How can an antibody grip a surface that alternates between charged groups and small nonpolar patches? This site on a type 11 methyltransferase from Rhodobacterales spans helices, strands and loops, and mixes acidic side chains with alanine, proline and threonine. A binder must cover the nonpolar parts while leaving the polar groups either a partner or access to water.

Target sequence: MSDPYFDKVYKARTDEETRDLYDAWAKTYDAAVEGEGYATPRRCAEALHAFMPDTTAPILDFGCGTGLSGLALRLAGFTTIDGVDLSPGMLERARERQTYRNLSRIGTDDPLPEGYAAIAAIGVIGAGAAPLNALERIFDALDAGAMCVFSFNDHTLEDPEFEALVDRRIADGSLTRLFQEHGPHLPGKDIGSTVYVVEKK

Starting antibody Fv: VH: QVQLLESGAELARPGASVKLSCKASGYTLTSAWMQWVRQRPGQGLEWIGAILMNIGYTRYSQKFKGKATLTADTSSSTASMQLSSLASEDSAVYYCARTHGADHYWGQGTSVTVSS VL: DIQMTQSPSSLSASLGGKVTITCKANQDIRNFLAWYQHKPGKGPRLLIYYASNLQSGISSRFSGSGSGRDYSFSISNLEPEDAATYYCLQQFRFPLTFGGGTKLEIK

Modelled complex:
Amino acid sequence: MSDPYFDKVYKARTDEETRDLYDAWAKTYDAAVEGEGYATPRRCAEALHAFMPDTTAPILDFGCGTGLSGLALRLAGFTTIDGVDLSPGMLERARERQTYRNLSRIGTDDPLPEGYAAIAAIGVIGAGAAPLNALERIFDALDAGAMCVFSFNDHTLEDPEFEALVDRRIADGSLTRLFQEHGPHLPGKDIGSTVYVVEKK
Amino acid sequence: QVQLLESGAELARPGASVKLSCKASGYTLTSAWMQWVRQRPGQGLEWIGAILMNIGYTRYSQKFKGKATLTADTSSSTASMQLSSLASEDSAVYYCARTHGADHYWGQGTSVTVSS
Amino acid sequence: DIQMTQSPSSLSASLGGKVTITCKANQDIRNFLAWYQHKPGKGPRLLIYYASNLQSGISSRFSGSGSGRDYSFSISNLEPEDAATYYCLQQFRFPLTFGGGTKLEIK
């Protein structure tokens, strides 16, 4: 059953209503990143867009948290975004942003939904967050031809096993590396992140 | 509400270059592909390339690498395509299109005629 | 590059009838297919996106279906204004590629 709030977001809109919603989303995003300059969600969303010509494609925002990544995906042009998170409290915050078609809770051992054109795991993999095997489960859940955008911040990059997993999946031919770039994460704290886009073969 | 305003028709000699422009009028979203397509007389639509307006990243059909150069000026919401080393085969109607999600806006076409 | 084979290249049909046009990709394009209508002197017009989604403002007489490599587009209850050339466009990967087109004449 869709939330009436989500029905308003995903109903057909006039050009003026669409403009107003995107202006509000941009202001909300700017406010959310203002303090530390949190850069990774925008970097991930833009990297995915560069490899996806059709932004109506359904995207799963894995570990969506309070929904900042959903805002970044919307501002990059994606229009069909579902989010999942362990935390009901995070999902309530994410719902308030009006960016998701569907939001649902997912447990650590629950199967990942299938059928998405891409899965985004933005700022959710690493120490203090989802473990390395969560990323491997994401890779396994991708259909052939689907993509994943994800990030490792500098703290996560200190453990070589995270990038080693990605390297193994590229070497064994199950993934193609489309994009890999280190850049700003929390520039106010001089912390970076590496953004990846991969395609499942 | 959103309209794409294309530059006017071009008449050129073989070997010359032309620059076509496409400006979005009205409100448009900043993160969108501006695409370029042509149709030669009696032939189908051919995809030339696209530029991601907010970043300037480009994609080209292999056939048009070295022929077409795409640029964007985000402050004016204008994309441009330069066609170089024009030949008679480049005589066509050229379209621009701006796409964001399901919102697709197309120009009416710009004629380029290359004659000796 | 992904190649699109569109059939037929031309088609003649009666008012009130139904036509079906097909596109076949040389690889799986995961429903990333659009259908366009093109009339002389006008820009192309999007009818169907993501294989089967009807664009806003487009008559439900237009429909799309298919998956994988094989896609179909239909127009029911043909009207005189449907005379045009129709194109599929794959949007799975760059470079984007059009089918060869189908010219529809209404008798």

Residues are numbered sequentially along each chain. Every structure and effect here is computed, with nothing measured in a laboratory. Each step is compared with the template, the best design up to that point, which is initially the starting Fv.

## Step 1

Q: What happens with light-chain Y49R+F92E, in the framework and CDR-L3?

A: Predicted affinity decreases sharply, and no reliable complex emerges. In the template, light-chain Tyr49 rests against target Thr56, and light-chain Phe92 against target Gly145. Trading both rings for charges probably suits these uncharged contacts poorly, though neither mutation can be blamed separately.

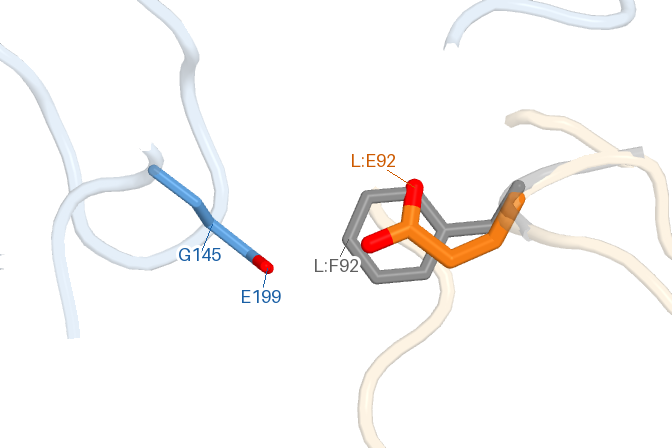
Light-chain F92E is laid onto the earlier pose near target Gly145 and Glu199, with the old side chain gray, the new one orange and target residues blue. These views use one predicted model apiece and draw its polar contacts as dashes; the text goes by what most predictions agree on, which may be fewer bonds.

## Step 2

Q: How does light-chain L96A, in CDR-L3, fare?

A: It is computed to be very unfavorable. Light-chain Leu96 lies against target Pro53, and with alanine the binding mode becomes uncertain. A lone methyl group is probably too short to cover the nonpolar proline ring.

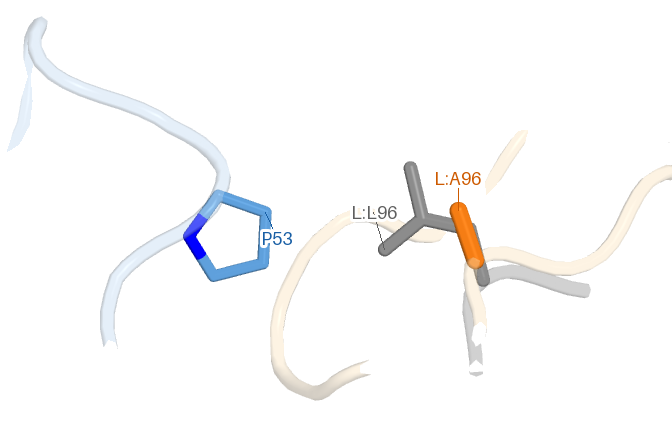
Light-chain L96A is shown with target Pro53.

## Step 3

Q: What does heavy-chain G101Q do in CDR-H3?

A: It causes a large decrease in predicted affinity. Heavy-chain Gly101 hydrogen-bonds to target Thr55 through its backbone, whereas the glutamine variant cannot be placed with confidence. The close approach may leave no room for a side chain, or the loop may need a backbone shape that glycine adopts most easily.

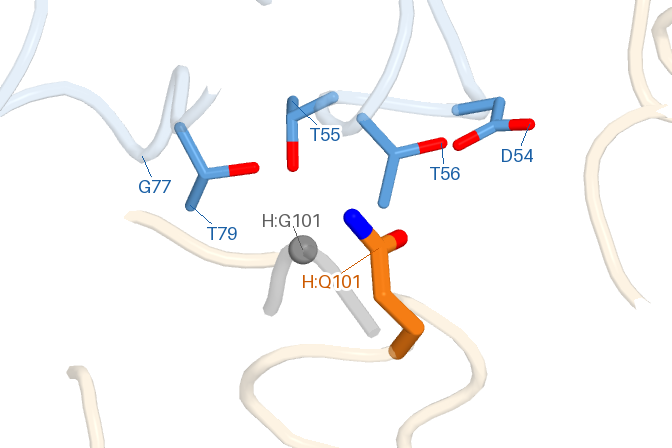
Heavy-chain G101Q is laid onto the earlier pose near target Asp54, Thr55, Thr56, Gly77 and Thr79.

## Step 4

Q: What is the effect of the framework mutation light-chain Y49F?

A: Predicted affinity decreases. Phenylalanine keeps the contact with target Thr56, and heavy-chain Tyr105 gains a hydrogen bond to target Asp15, so the contacts do not explain the loss. The missing hydroxyl may suit the polar surroundings or support nearby loops.

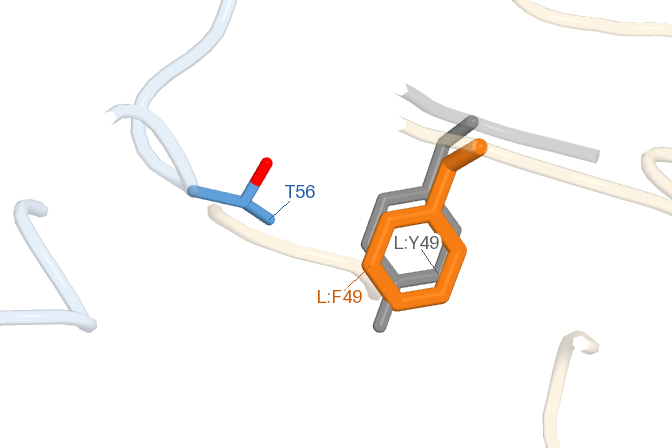
Light-chain Y49F is shown with target Thr56.

## Step 5

Q: What follows from light-chain F94G in CDR-L3?

A: The mutation is computed to be strongly unfavorable. Light-chain Phe94 joins Leu96 in covering target Pro53, and without its ring the model finds no dependable arrangement. Aromatic faces pair well with proline, and glycine likely forfeits that contact while loosening the loop.

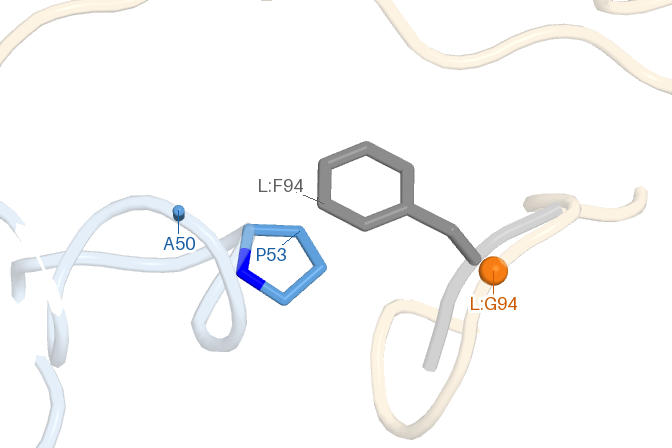
Light-chain F94G is laid onto the earlier pose near target Ala50 and Pro53.

## Step 6

Q: And light-chain Q91G, in the same loop?

A: Predicted affinity decreases greatly. Both glutamine and glycine only graze target Pro53 and Asp54, so direct contacts offer no explanation. Light-chain Gln91 may instead brace CDR-L3 or the neighboring heavy-chain loop.

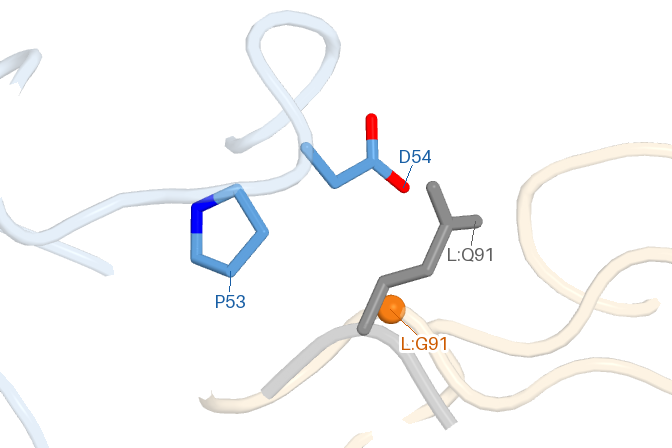
Light-chain Q91G is shown with target Pro53 and Asp54.

## Step 7

Q: What does light-chain F94Q produce?

A: The result is a steep decrease in predicted affinity. The phenylalanine contact with target Pro53 gives way to an uncertain complex, as it does with glycine. Glutamine restores some bulk but is polar, which suggests that this position needs a broad nonpolar face.

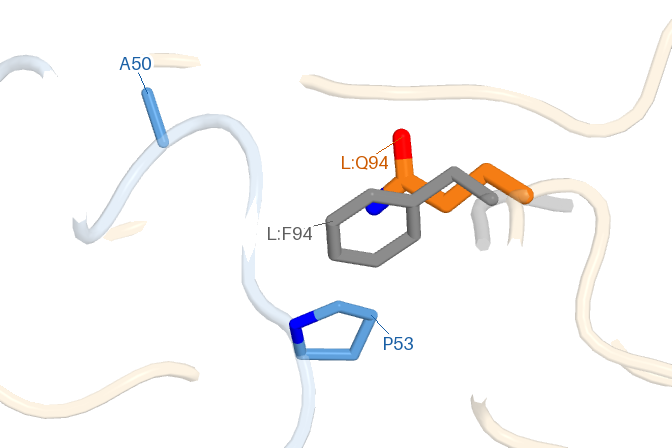
Light-chain F94Q is laid onto the earlier pose near target Ala50 and Pro53.

## Step 8

Q: How does light-chain Y50D, in CDR-L2, compare?

A: It is computed to be highly unfavorable. Light-chain Tyr50 leans on target Pro58, and the aspartate variant has no trustworthy pose. The mutation removes another ring from a proline and brings negative charge toward the loop carrying target Asp54; either could contribute.

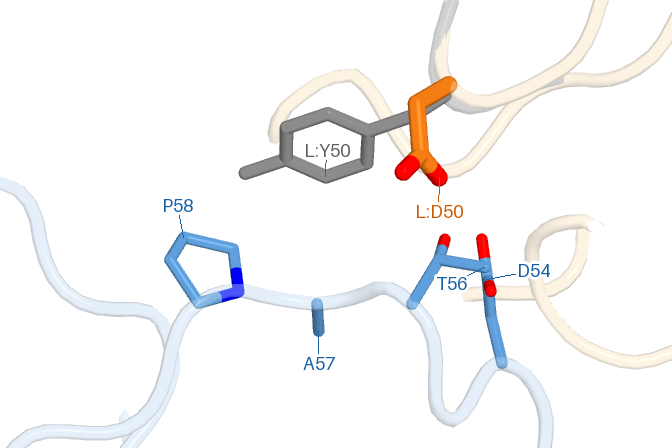
Light-chain Y50D is laid onto the earlier pose near target Asp54, Thr56, Ala57 and Pro58.

## Step 9

Q: What comes of heavy-chain N54S+A102P, in CDR-H2 and CDR-H3?

A: Predicted affinity increases, and this variant becomes the template. Heavy-chain Asn54 only brushes target Glu46, whereas serine hydrogen-bonds to it. Heavy-chain Ala102 scarcely reaches target Thr56, whereas proline sits against both Thr56 and Thr79.

Elsewhere, heavy-chain Ser31 also bonds to target Glu46, while heavy-chain Ile55 loses contact with it. Light-chain Phe32 and Tyr50 gain contacts with target Met52 and Ala57, respectively. Hydroxyls suit a carboxylate, and proline may stiffen CDR-H3 while adding nonpolar surface, but the credit cannot be divided between the mutations.

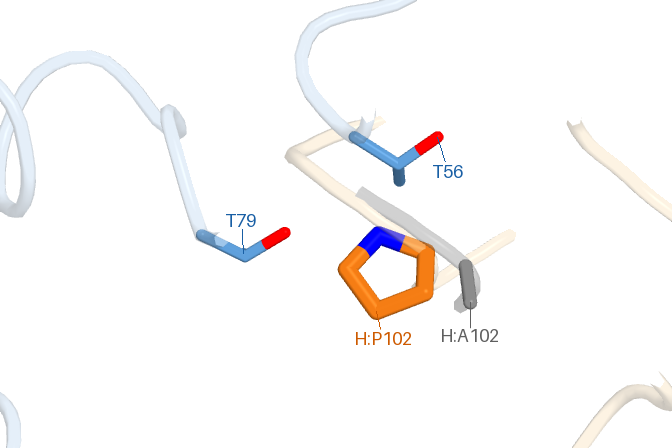
Heavy-chain A102P is shown with target Thr56 and Thr79.

## Step 10

Q: What happens with heavy-chain R59I+G101L, also in CDR-H2 and CDR-H3?

A: The pair is computed to be very unfavorable, leaving the complex poorly defined. In the template, heavy-chain Arg59 hydrogen-bonds to the backbone of target Ala50, which an isoleucine side chain cannot do. Leucine at heavy-chain position 101 may disturb the backbone bond to target Thr55, as suspected for glutamine. Their separate effects are unknown.

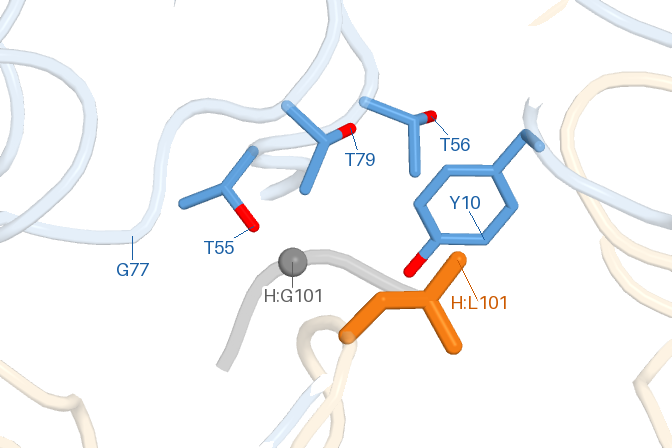
Heavy-chain G101L is shown with target Tyr10, Thr55, Thr56, Gly77 and Thr79.

## Step 11

Q: What about heavy-chain G101S alone?

A: Predicted affinity decreases by a wide margin. Even with this small side chain, the model no longer settles on a pose, so the bond to target Thr55 cannot be assumed to survive. Together with the glutamine and leucine variants, this points to a need for glycine's size or backbone freedom.

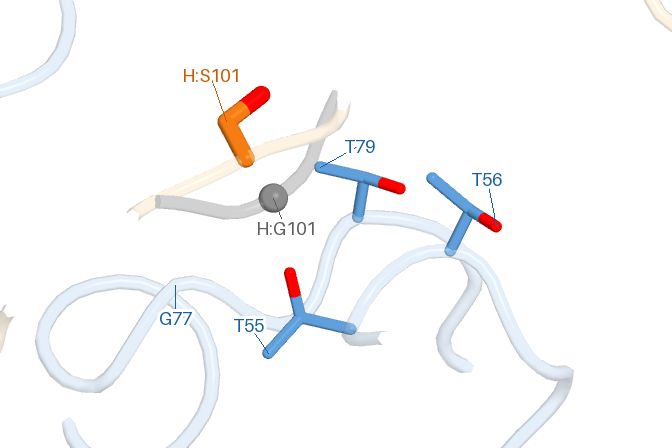
Heavy-chain G101S is shown with target Thr55, Thr56, Gly77 and Thr79.

## Step 12

Q: What does light-chain Q55K do in CDR-L2?

A: It is computed to be favorable and is carried into the template. Neither glutamine nor lysine makes a lasting contact with the target, so the reason is unclear. An added positive charge might complement this acidic protein from a distance.

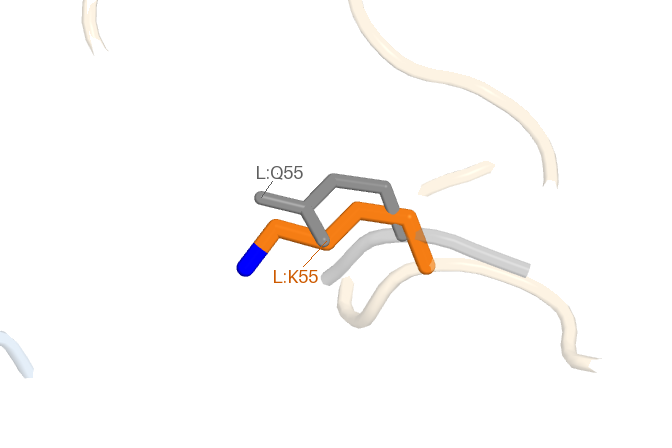
Light-chain Q55K is shown, with no target residue close enough to draw.

## Step 13

Q: How does heavy-chain Y27I with light-chain S56G, in CDR-H1 and CDR-L2, perform?

A: Predicted affinity is essentially unchanged, and the template stays. Heavy-chain Tyr27 lies against target Arg19, and light-chain Ser56 skims target Ala12; neither replacement keeps a steady contact. Both contacts seem to contribute little, unless the mutations offset each other.

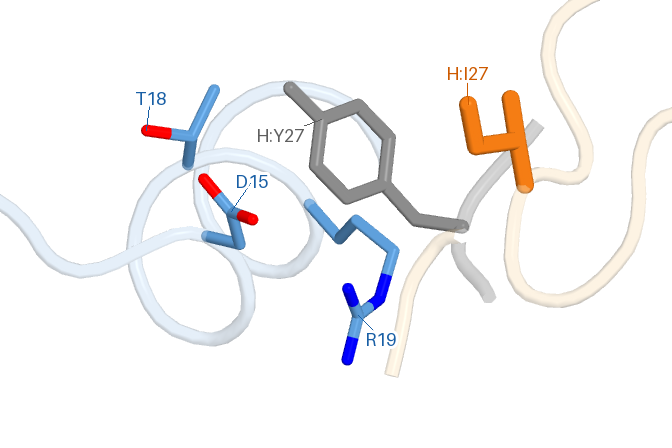
Heavy-chain Y27I is shown with target Asp15, Thr18 and Arg19.

## Step 14

Q: What is the result of heavy-chain Y57V in CDR-H2?

A: Predicted affinity increases, and valine joins the template. Heavy-chain Tyr57 touches target Ala50 and Phe179, while valine keeps only Ala50. A lost contact does not explain the gain, but a compact nonpolar side chain may fit against this helix more comfortably.

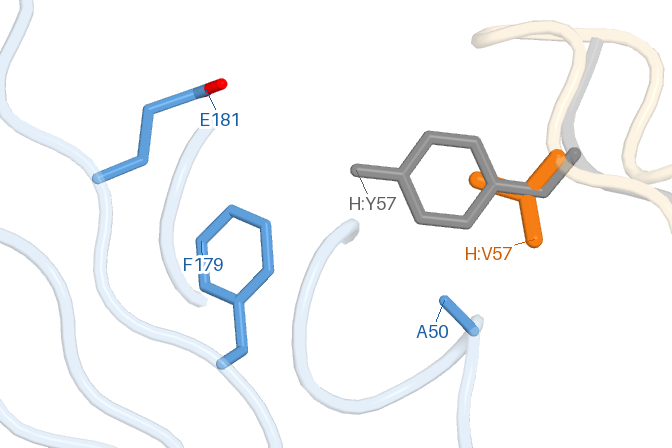
Heavy-chain Y57V is shown with target Ala50, Phe179 and Glu181.

## Step 15

Q: What follows from heavy-chain Y27K with light-chain F92Y, in CDR-H1 and CDR-L3?

A: The pair is computed to be roughly neutral and is not kept. Heavy-chain Lys27 gives up tyrosine's contact with target Arg19, as isoleucine does. In this template light-chain Phe92 only grazes target Pro53 and Gly145, and tyrosine does likewise. Light-chain Arg30 also loses its salt bridge to target Asp143, suggesting that both lost contacts are dispensable or compensated.

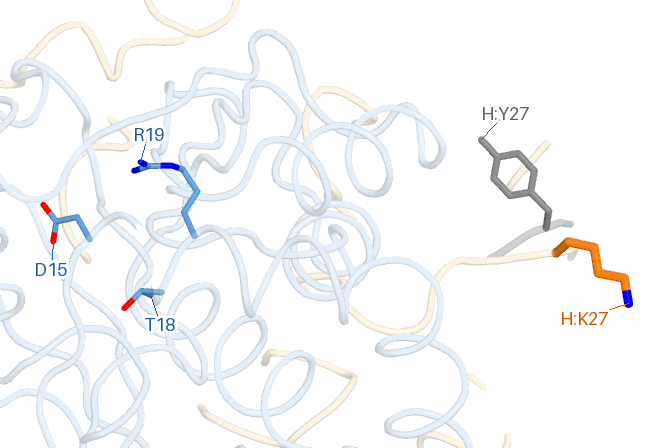
Heavy-chain Y27K is shown with target Asp15, Thr18 and Arg19.

## The resulting design

The best design is the template from step 14, carrying heavy-chain N54S+Y57V+A102P and light-chain Q55K. Its predicted affinity is far higher than the starting design's, and its interface is modelled with confidence.

Final sequence: VH: QVQLLESGAELARPGASVKLSCKASGYTLTSAWMQWVRQRPGQGLEWIGAILMSIGVTRYSQKFKGKATLTADTSSSTASMQLSSLASEDSAVYYCARTHGPDHYWGQGTSVTVSS VL: DIQMTQSPSSLSASLGGKVTITCKANQDIRNFLAWYQHKPGKGPRLLIYYASNLKSGISSRFSGSGSGRDYSFSISNLEPEDAATYYCLQQFRFPLTFGGGTKLEIK

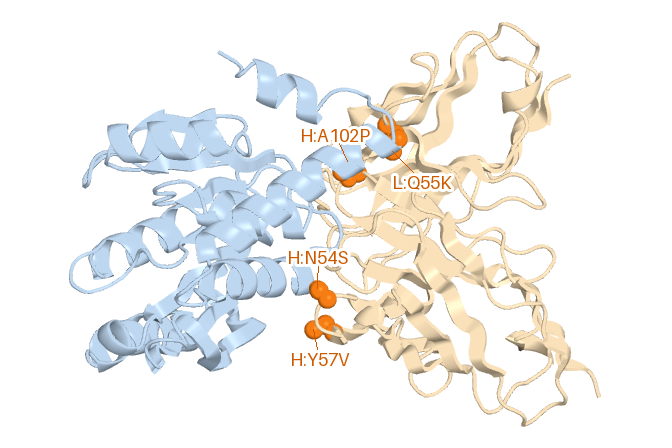
The final complex shows the target in pale blue, the binder in pale orange and the side chains that differ from the start as orange spheres.

## What this target wants

The predictions favor close coverage of the target loop from Met52 to Pro58. That means large nonpolar side chains at light-chain Phe94 and Leu96 for target Pro53, and light-chain Tyr49 and Tyr50 for target Thr56 and Pro58. Heavy-chain Gly101 and light-chain Gln91 are best retained.

Along the target helix bearing Glu46, His49 and Ala50, they favor a compact heavy-chain Val57 and a hydrogen-bonding heavy-chain Ser54, the latter tested only alongside heavy-chain Pro102. Light-chain Lys55 is favored without direct contact. Heavy-chain Trp33 on target His49 and light-chain Arg93 on target Glu199 persist in the modelled interface but are untested, while heavy-chain position 27 appears tolerant.

The predictions argue against shrinking the side chains that cover the target's prolines, making them polar or charged, removing the hydroxyl of light-chain Tyr49, or adding a side chain at heavy-chain position 101.